Target, protein-tyrosine-phosphatase from Thermanaerothrix: MPVVLFVCTANRVRSPMAAEMFRALLKQKRNDWRHWQVESAGTWAMPGQPVVGEVQSVLARYGLDVSSHRSREVNGDILARADLILVMEKNQREALCVEYPEHCSRIYLLTEMTGQAHNVPDPIGGSLADYEQAAVLIQSLLEEGFERIVALTLQHARERNIASGKE

Starting design, a nanobody numbered sequentially along the chain: DVQLQESGGGLVQAGGSLRLSCAASGSISSFRALGWWRQAPGKEREFVARIRSDGSTVLADSVKGRFTISIDSAENTLALQMNRLKPEDTAVYYCFAPRERDYWGQGTQVTVSS

Predicted complex (target, then binder):
Amino acid sequence: MPVVLFVCTANRVRSPMAAEMFRALLKQKRNDWRHWQVESAGTWAMPGQPVVGEVQSVLARYGLDVSSHRSREVNGDILARADLILVMEKNQREALCVEYPEHCSRIYLLTEMTGQAHNVPDPIGGSLADYEQAAVLIQSLLEEGFERIVALTLQHARERNIASGKE
Amino acid sequence: DVQLQESGGGLVQAGGSLRLSCAASGSISSFRALGWWRQAPGKEREFVARIRSDGSTVLADSVKGRFTISIDSAENTLALQMNRLKPEDTAVYYCFAPRERDYWGQGTQVTVSS
Repeated sequence: MPVVLFVCTANRVRSPMAAEMFRALLKQKRNDWRHWQVESAGTWAMPGQPVVGEVQSVLARYGLDVSSHRSREVNGDILARADLILVMEKNQREALCVEYPEHCSRIYLLTEMTGQAHNVPDPIGGSLADYEQAAVLIQSLLEEGFERIVALTLQHARERNIASGKE
Repeated sequence: DVQLQESGGGLVQAGGSLRLSCAASGSISSFRALGWWRQAPGKEREFVARIRSDGSTVLADSVKGRFTISIDSAENTLALQMNRLKPEDTAVYYCFAPRERDYWGQGTQVTVSS
């Protein structure tokens, strides 16, 4: 069962937005979408927090509901279950690779799925328009990078299963 | 509504030491993790160190063995002890404490002369 993990700082804006949008894309584009797990976490998250209200408002325009989301902090167990880990910022990849070097080969910037290597800006503290711009950007990255995300996730799932078969 | 204020920066010769402190207006124990980031001129802000409420720490490879992060509960401060400083450590150092939002200090300048 392939697992994609989206990571931002607080797990209240960018990563739950990306996770819900990617789940919707899987449902649209793949017959096996029910076999996929799409998760999110934060590098510095306070557990149990809902998405910020602007996220719920913006995602409603996409027909998506994230009212049940509760934030969680990334840890070794969350990372070990993920086949592909997609972060929003270079600093997030750096922090995770320092703390969890054994997982670093499965950590990519979301923008790398489209052949780029830059940050997805955090709209926190901005206007509703900033959250809308973040949603447009994330949706575009997920759509453009969809096939690469799927291929890398399946590749890493196969590699992880081969490695774990030795124990 | 937390205010963070760094202190202890300054000019130091290579090989020297500095201790940075970050004072919080609210209880520092209310955060699950606190940390230090730095930004050199013309570069992106980069991770330096994190300490969690359980006492576990993570340091960037570039500072491992030279820097130590700690919490002083009695003084309600986060500290960064910086030893064997190099010119490459020259940057503005920021205290960072995420909770319901990201809280950042104003920054303190550290300059290491060769």

The structures and binding outcomes described here are all computed from models of the two proteins together; none was measured.

## Trial 1: Ala33Tyr + Val58Pro + Leu59Tyr

This trial changed one CDR1 residue and two in CDR2. In the starting design, Ala33 packed against the target's Trp44, Val58 lay against Glu99, and Leu59 made only slight contact with Val98. Due to the three substitutions, the interaction was predicted to be undermined, and the starting design remained the working design. The model gave no dependable placement for the new side chains. One possible cost is the bulk of tyrosine where small Ala33 had fitted against Trp44, but the substitutions came together and their effects cannot be separated.

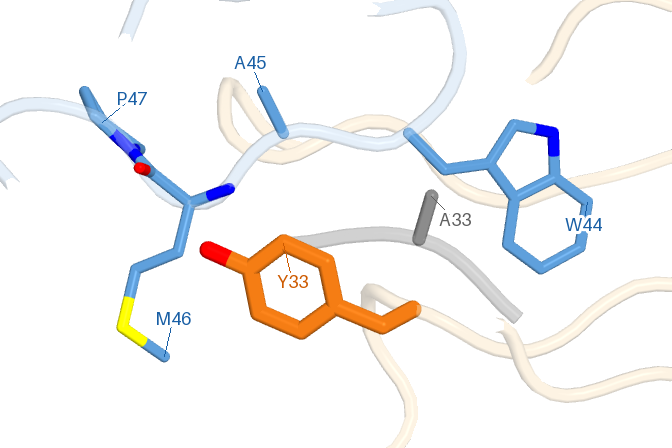
Ala33Tyr near target residues Trp44, Ala45, Met46 and Pro47, with the old side chain in gray, the new one in orange and the target's residues in blue. The close-ups each come from a single predicted structure, whose polar contacts are dashed; the discussion ignores those that don't recur across predictions.

## Trial 2: Gly35Met

Gly35 sits in CDR1. With only a hydrogen for a side chain, it made slight contact with the target's Trp44. Methionine put a long, flexible, nonpolar chain there. The interface score for Gly35Met against the target was likely worse than that of the working design, so glycine stayed. Methionine's position could not be modelled reliably, and the contacts do not explain the result: a nonpolar side chain beside a tryptophan is not an obvious mismatch.

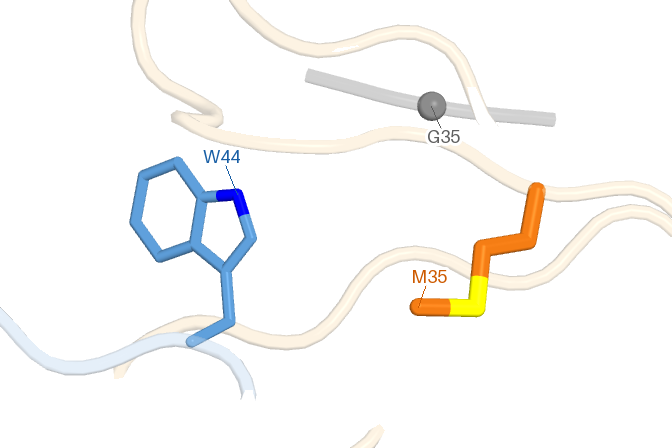
Gly35Met beside target residue Trp44.

## Trial 3: Asp102Arg

Asp102, in CDR3, lay close to the target's Asp122, two negative charges near each other. Arginine reversed the binder's charge at that point. Predicted binding with Asp102Arg worsened, and the aspartate was kept. On charge alone, arginine might have been expected to suit an acidic neighbor. No trustworthy placement of the arginine emerged, so the reason remains open.

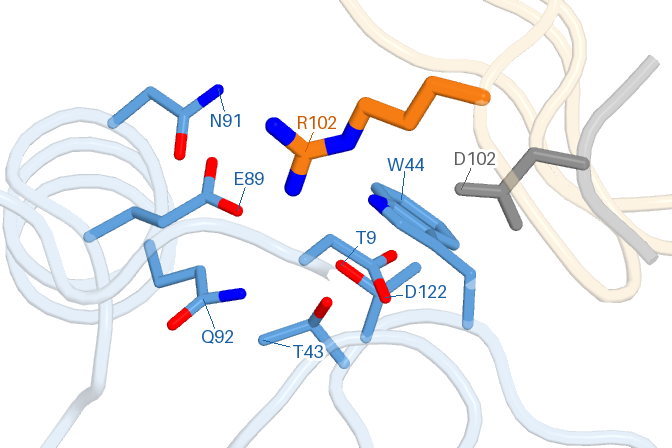
Asp102Arg and target residues Thr9, Thr43, Trp44, Glu89, Asn91, Gln92 and Asp122.

## Trial 4: Phe96Ile

Phe96, also in CDR3, packed its aromatic ring against the target's Trp44. Isoleucine is nonpolar too, but smaller and not aromatic. Due to Phe96Ile, the interaction was predicted to be undermined, and the working design kept its phenylalanine. The new contacts could not be assigned with confidence. The likely reason is the loss of the ring, which left less surface to set against Trp44.

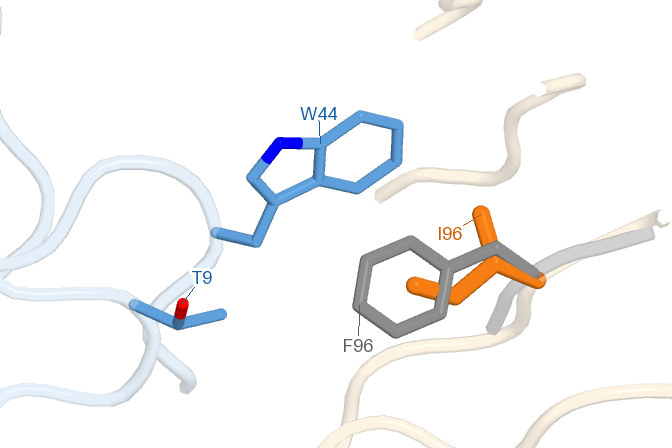
Phe96Ile laid onto the earlier design's pose, with target residues Thr9 and Trp44.

## Trial 5: Gly35Leu

This trial returned to Gly35 in CDR1, still in only slight contact with Trp44, and replaced it with leucine, a branched nonpolar residue. The interface score for Gly35Leu against the target was likely far better than that of the working design. The substitution was carried forward, making Leu35 part of the new working design. Leu35 was modelled packing against Trp44, and this added nonpolar contact probably accounts for the gain.

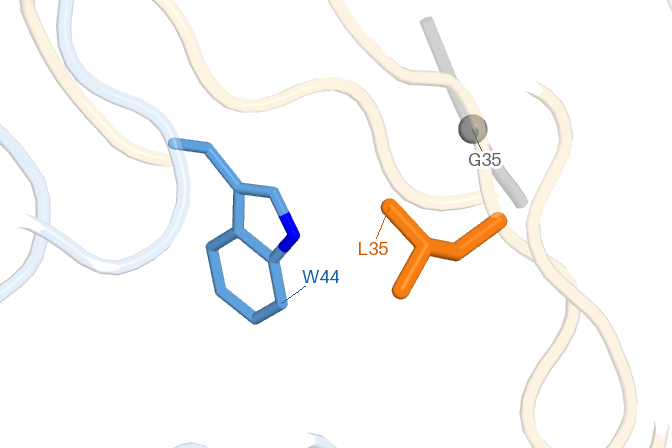
Gly35Leu beside target residue Trp44.

## Trial 6: Arg32Trp

Arg32 in CDR1 had several partners in the working design: a salt bridge with the target's Glu73, a hydrogen bond to the backbone of Ala45, and packing against Met46 and Pro47. Tryptophan offered a large aromatic surface instead of a positive charge. Predicted binding with Arg32Trp worsened greatly, and Arg32 was retained. Tryptophan cannot form the salt bridge with Glu73, but its own contacts were not reliably modelled, so whether that loss decided the outcome is uncertain.

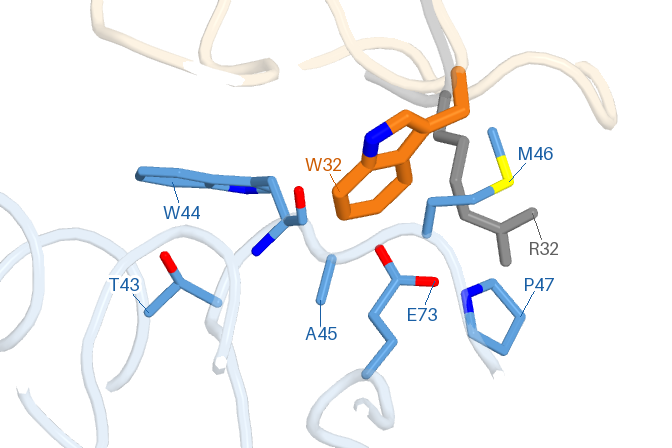
Arg32Trp laid onto the earlier design's pose, with target residues Thr43, Trp44, Ala45, Met46, Pro47 and Glu73.

## Trial 7: Ala33Leu + Arg52Tyr + Arg99Leu

Here one residue changed in each CDR. Ala33 in CDR1 packed against Trp44; Arg52 in CDR2 formed salt bridges with the target's Glu73 and Glu99; Arg99 in CDR3 only grazed Ala10. Due to these substitutions, the interaction was predicted to be severely undermined, and none was kept. The model did not settle on a placement for the new residues. Tyrosine has no positive charge to pair with the two glutamates, a plausible part of the loss, though the other changes may have contributed.

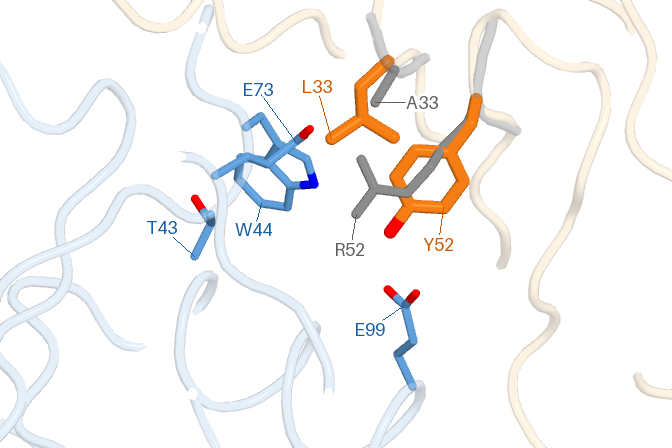
Arg52Tyr and Ala33Leu laid onto the earlier design's pose, with target residues Thr43, Trp44, Glu73 and Glu99.

## Trial 8: Arg32Leu

Arg32 was again the residue changed, with its salt bridge to Glu73, its hydrogen bond to the backbone of Ala45 and its packing on Met46 and Pro47. Leucine is nonpolar and can pack, but its side chain can form neither of the polar links. The interface score for Arg32Leu against the target was likely far worse than that of the working design, and the arginine stayed. Losing both polar links is a likely cause, although the leucine's actual contacts were not resolved.

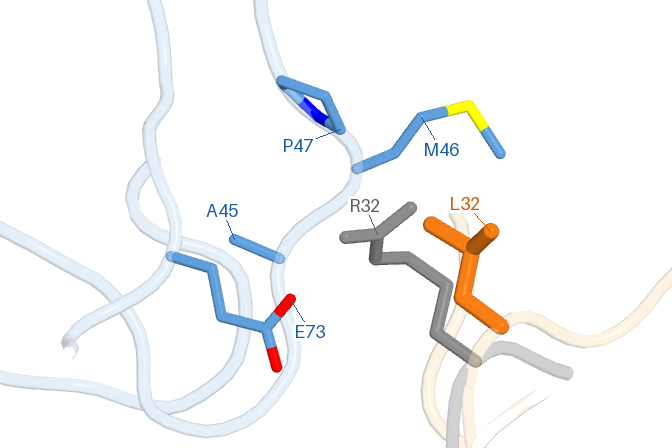
Arg32Leu and target residues Ala45, Met46, Pro47 and Glu73.

## Trial 9: Arg32Trp + Pro98Ala + Asp102Glu

This trial combined tryptophan at position 32 with two CDR3 changes. Arg32 held the contacts already described, Pro98 packed against Trp44, and Asp102 now lay near the target's Glu89, another negative charge. Predicted binding with the three substitutions improved greatly, and all were carried forward.

Trp32 was modelled packing across Trp44, Ala45, Met46, Pro47 and Glu73, with hydrogen bonds to Glu73 and the backbone of Ala45. Ala98 still packed on Trp44. Glu102 gained hydrogen bonds to Thr9 and Asn91 and packed on Thr9 and Trp44, while staying close to Glu89. Elsewhere, Arg50 took over the salt bridge with Glu73 as Arg52 gave it up. Since Arg32Trp alone had fared far worse, the predicted gain seems to have needed at least one of the CDR3 changes; which one is unknown.

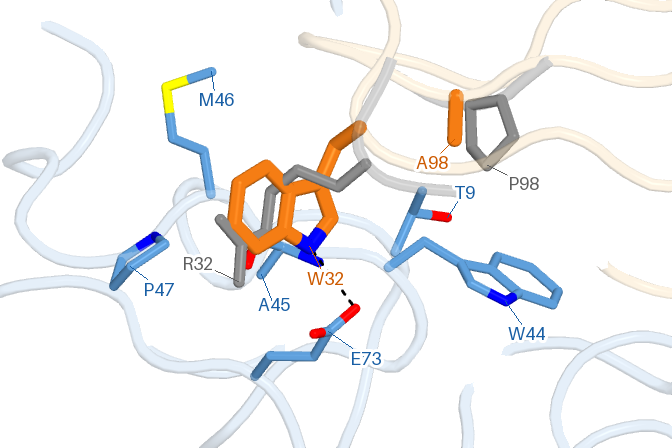
Arg32Trp and Pro98Ala with target residues Thr9, Trp44, Ala45, Met46, Pro47 and Glu73.

## Trial 10: Glu100Asp + Arg101Glu + Glu102Asp

Three neighboring CDR3 residues changed. Glu100 touched Ala10 and Ile124 only lightly, Arg101 packed on Ile124, and Glu102 hydrogen-bonded to Thr9 and Asn91. Due to the substitutions, the interaction was predicted to be severely undermined, and the working design was unchanged. No clear set of new contacts emerged. The shorter aspartate at position 102 may have reached Thr9 and Asn91 less well, but the loss cannot be assigned to one residue.

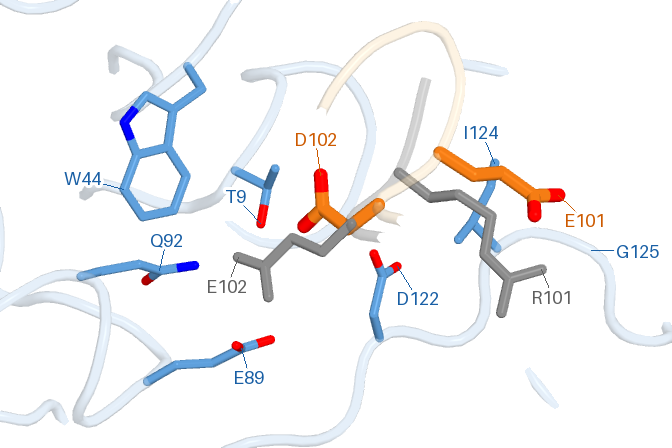
Glu102Asp and Arg101Glu laid onto the earlier design's pose, with target residues Thr9, Trp44, Glu89, Gln92, Asp122, Ile124 and Gly125.

## Trial 11: Arg99Lys

Arg99 in CDR3 made slight contact with the target's Ala10 and Trp44. Lysine preserved the positive charge. The interface score for Arg99Lys against the target was likely about equal to that of the working design, which kept its arginine. Lys99 showed the same light contacts with Ala10 and Trp44, which fits a peripheral position where one positively charged residue can stand in for another.

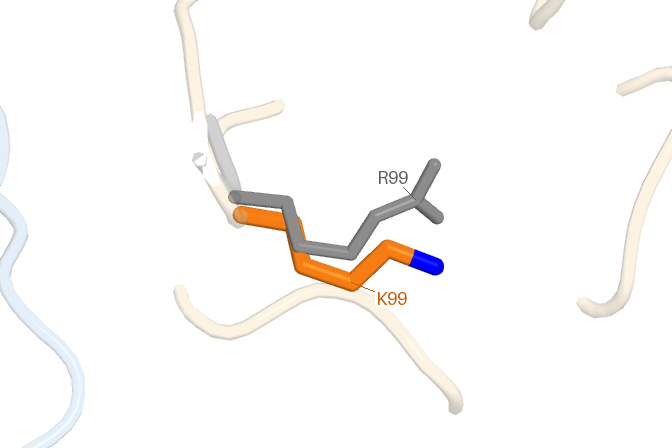
Arg99Lys, with no target residue close enough to be drawn.

## Trial 12: Arg50Tyr + Leu59Arg + Phe96Ile

Arg50 in CDR2 formed a salt bridge with Glu73, Leu59 touched Val98 slightly, and Phe96 in CDR3 packed on Trp44. Predicted binding with the three substitutions worsened greatly, and none was adopted. Tyr50 did find partners, packing on Trp44 and Glu99 and hydrogen-bonding to Glu99, and Arg52 regained a salt bridge with Glu73. Arg59 still made only slight contact with Val98. However, Ile96 had no lasting contact with the target, and the framework residues Trp37 and Phe47 lost packing on Ala95, Trp37 also leaving Trp44. The lost nonpolar contact probably outweighed the new polar links.

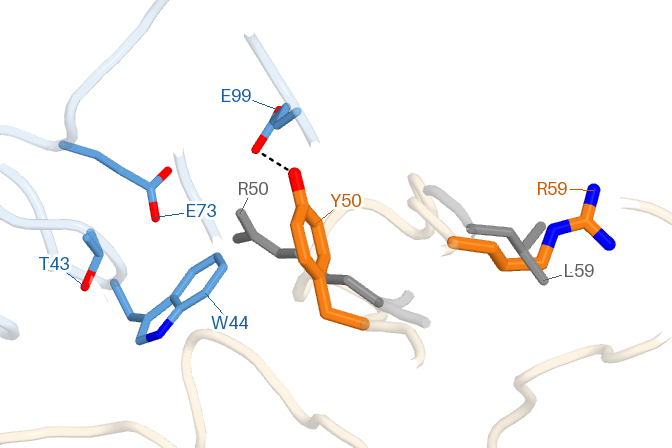
Arg50Tyr and Leu59Arg with target residues Thr43, Trp44, Glu73 and Glu99.

## Trial 13: Trp32Asn + Ala33Pro + Glu100Leu

Trp32 packed broadly from Trp44 to Pro47 and on Glu73, with hydrogen bonds to Glu73 and the backbone of Ala45. Ala33 packed on Trp44, and Glu100 lightly touched Ala10 and Ile124. Due to the substitutions, the interaction was predicted to be severely undermined, and the working design stood. The new contacts were too uncertain to interpret. Small, polar asparagine cannot replace tryptophan's aromatic surface, a likely contributor among the three changes.

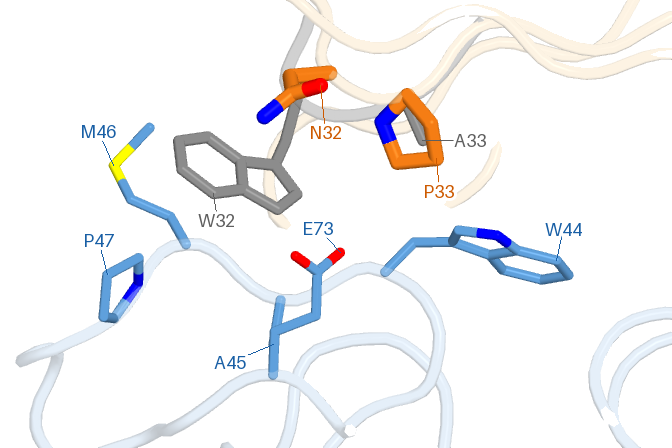
Trp32Asn and Ala33Pro laid onto the earlier design's pose, with target residues Trp44, Ala45, Met46, Pro47 and Glu73.

## Trial 14: Leu35Phe + Leu59Met + Arg99Ile

Leu35 packed on Trp44, while Leu59 and Arg99 made only slight contacts, with Val98 and with Ala10 and Trp44 respectively. The interface score for this combination against the target was likely far worse than that of the working design, so all three original residues stayed. The model offered no dependable view of the replacements. Phenylalanine's greater bulk at position 35 may have fitted poorly, but the other two changes could also have mattered.

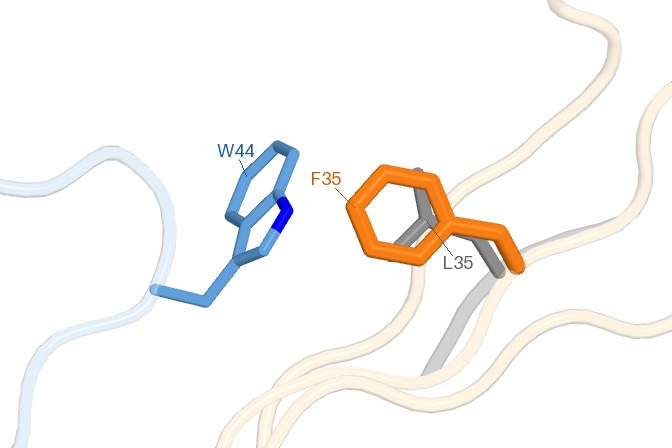
Leu35Phe beside target residue Trp44.

## Trial 15: Glu102His

Glu102 hydrogen-bonded to Thr9 and Asn91, packed on Thr9 and Trp44, and lay near the like-charged Glu89. Histidine removed the negative charge. Predicted binding with Glu102His worsened greatly, and the glutamate was kept. Histidine's contacts were not resolved, but losing glutamate's polar links to Thr9 and Asn91 probably cost more than easing the repulsion from Glu89 returned.

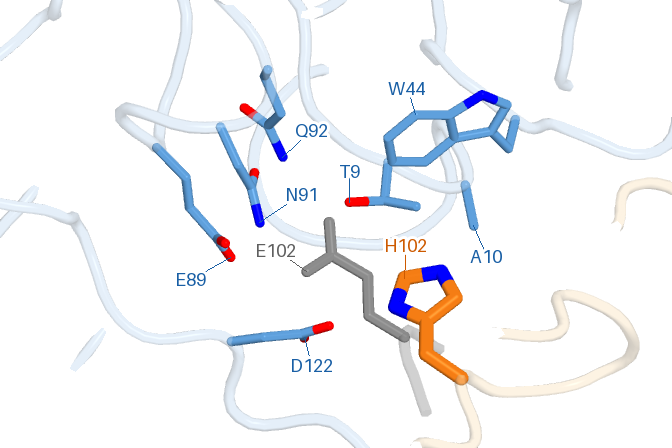
Glu102His and target residues Thr9, Ala10, Trp44, Glu89, Asn91, Gln92 and Asp122.

## Trial 16: Trp32Ile + Phe96Val + Glu102His

This combination replaced two aromatic residues and the glutamate. Trp32 covered Trp44 through Pro47 and bonded to Glu73, Phe96 packed on Trp44, and Glu102 held Thr9 and Asn91. Due to the substitutions, the interaction was predicted to be severely undermined, and the working design was retained. No reliable contacts replaced the old ones. The loss of both aromatic side chains is a likely contributor, alongside the change at Glu102.

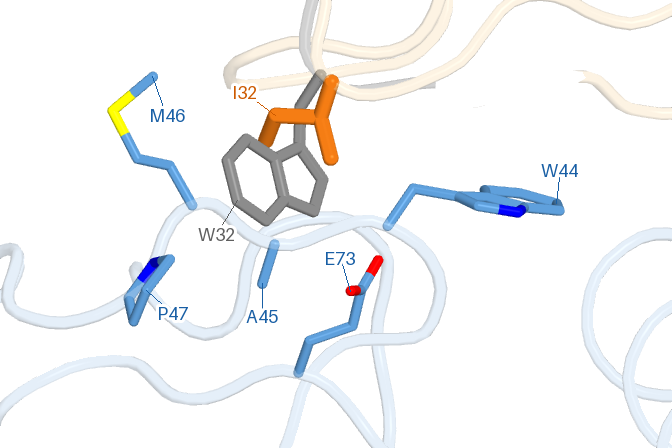
Trp32Ile laid onto the earlier design's pose, with target residues Trp44, Ala45, Met46, Pro47 and Glu73.

## Trial 17: Trp32Asn + Leu35Gly + Glu100Leu

Trp32 again had its broad packing and hydrogen bonds, Leu35 packed on Trp44, and Glu100 lightly touched Ala10 and Ile124. The interface score for the three substitutions against the target was likely far worse than that of the working design, and none was taken up. Asn32 kept only packing on Trp44 and a hydrogen bond to its backbone, Gly35 had no lasting contact, and Leu100 packed on the target's Arg12. Trp37 also lost Trp44, and Arg50 lost its salt bridge with Glu73. The reduced nonpolar contact around Trp44 probably explains much of the decline.

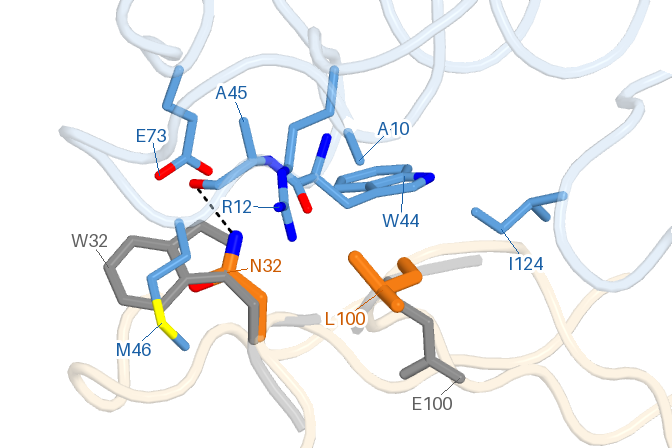
Trp32Asn and Glu100Leu with target residues Ala10, Arg12, Trp44, Ala45, Met46, Glu73 and Ile124.

## Final design

The best design overall was the one reached in trial 9, carrying Arg32Trp + Gly35Leu + Pro98Ala + Asp102Glu. Its predicted binding was far better than that of the starting design.

Final design: DVQLQESGGGLVQAGGSLRLSCAASGSISSFWALLWWRQAPGKEREFVARIRSDGSTVLADSVKGRFTISIDSAENTLALQMNRLKPEDTAVYYCFAAREREYWGQGTQVTVSS

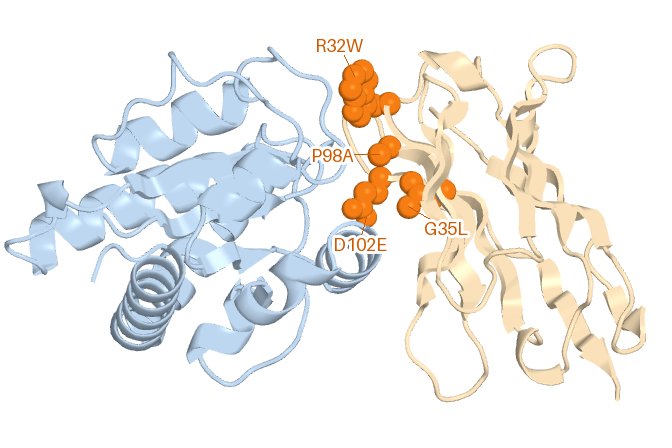
The whole final complex, with the target in pale blue, the binder in pale orange and the side chains that differ from the start as orange spheres.

## What this target wants from a binder

The predictions favor a binder that surrounds the target's Trp44 with well-fitted nonpolar side chains. At position 35, leucine was favored; glycine and methionine fared worse, as did a combination containing phenylalanine. Phenylalanine suited position 96, where isoleucine alone was worse and combinations with isoleucine or valine also failed. Ala33 is best left small, though its larger replacements were tried only in combinations.

Position 32 depends on its surroundings. Tryptophan was favored alongside Ala98 and Glu102, but not as a lone replacement for arginine. Once tryptophan was in place, combinations that put asparagine or isoleucine there did poorly.

Glutamate was favored at position 102, where it can bond to Thr9 and Asn91 despite nearby Glu89; histidine was much worse. Arginines at 50 and 52 suit the acidic Glu73 and Glu99, and combinations that removed either charge fared badly. Position 99 tolerated lysine in place of arginine. The main things to avoid are giving up aromatic or nonpolar cover over Trp44, and trading away the polar partners of Glu73, Glu99, Thr9 and Asn91.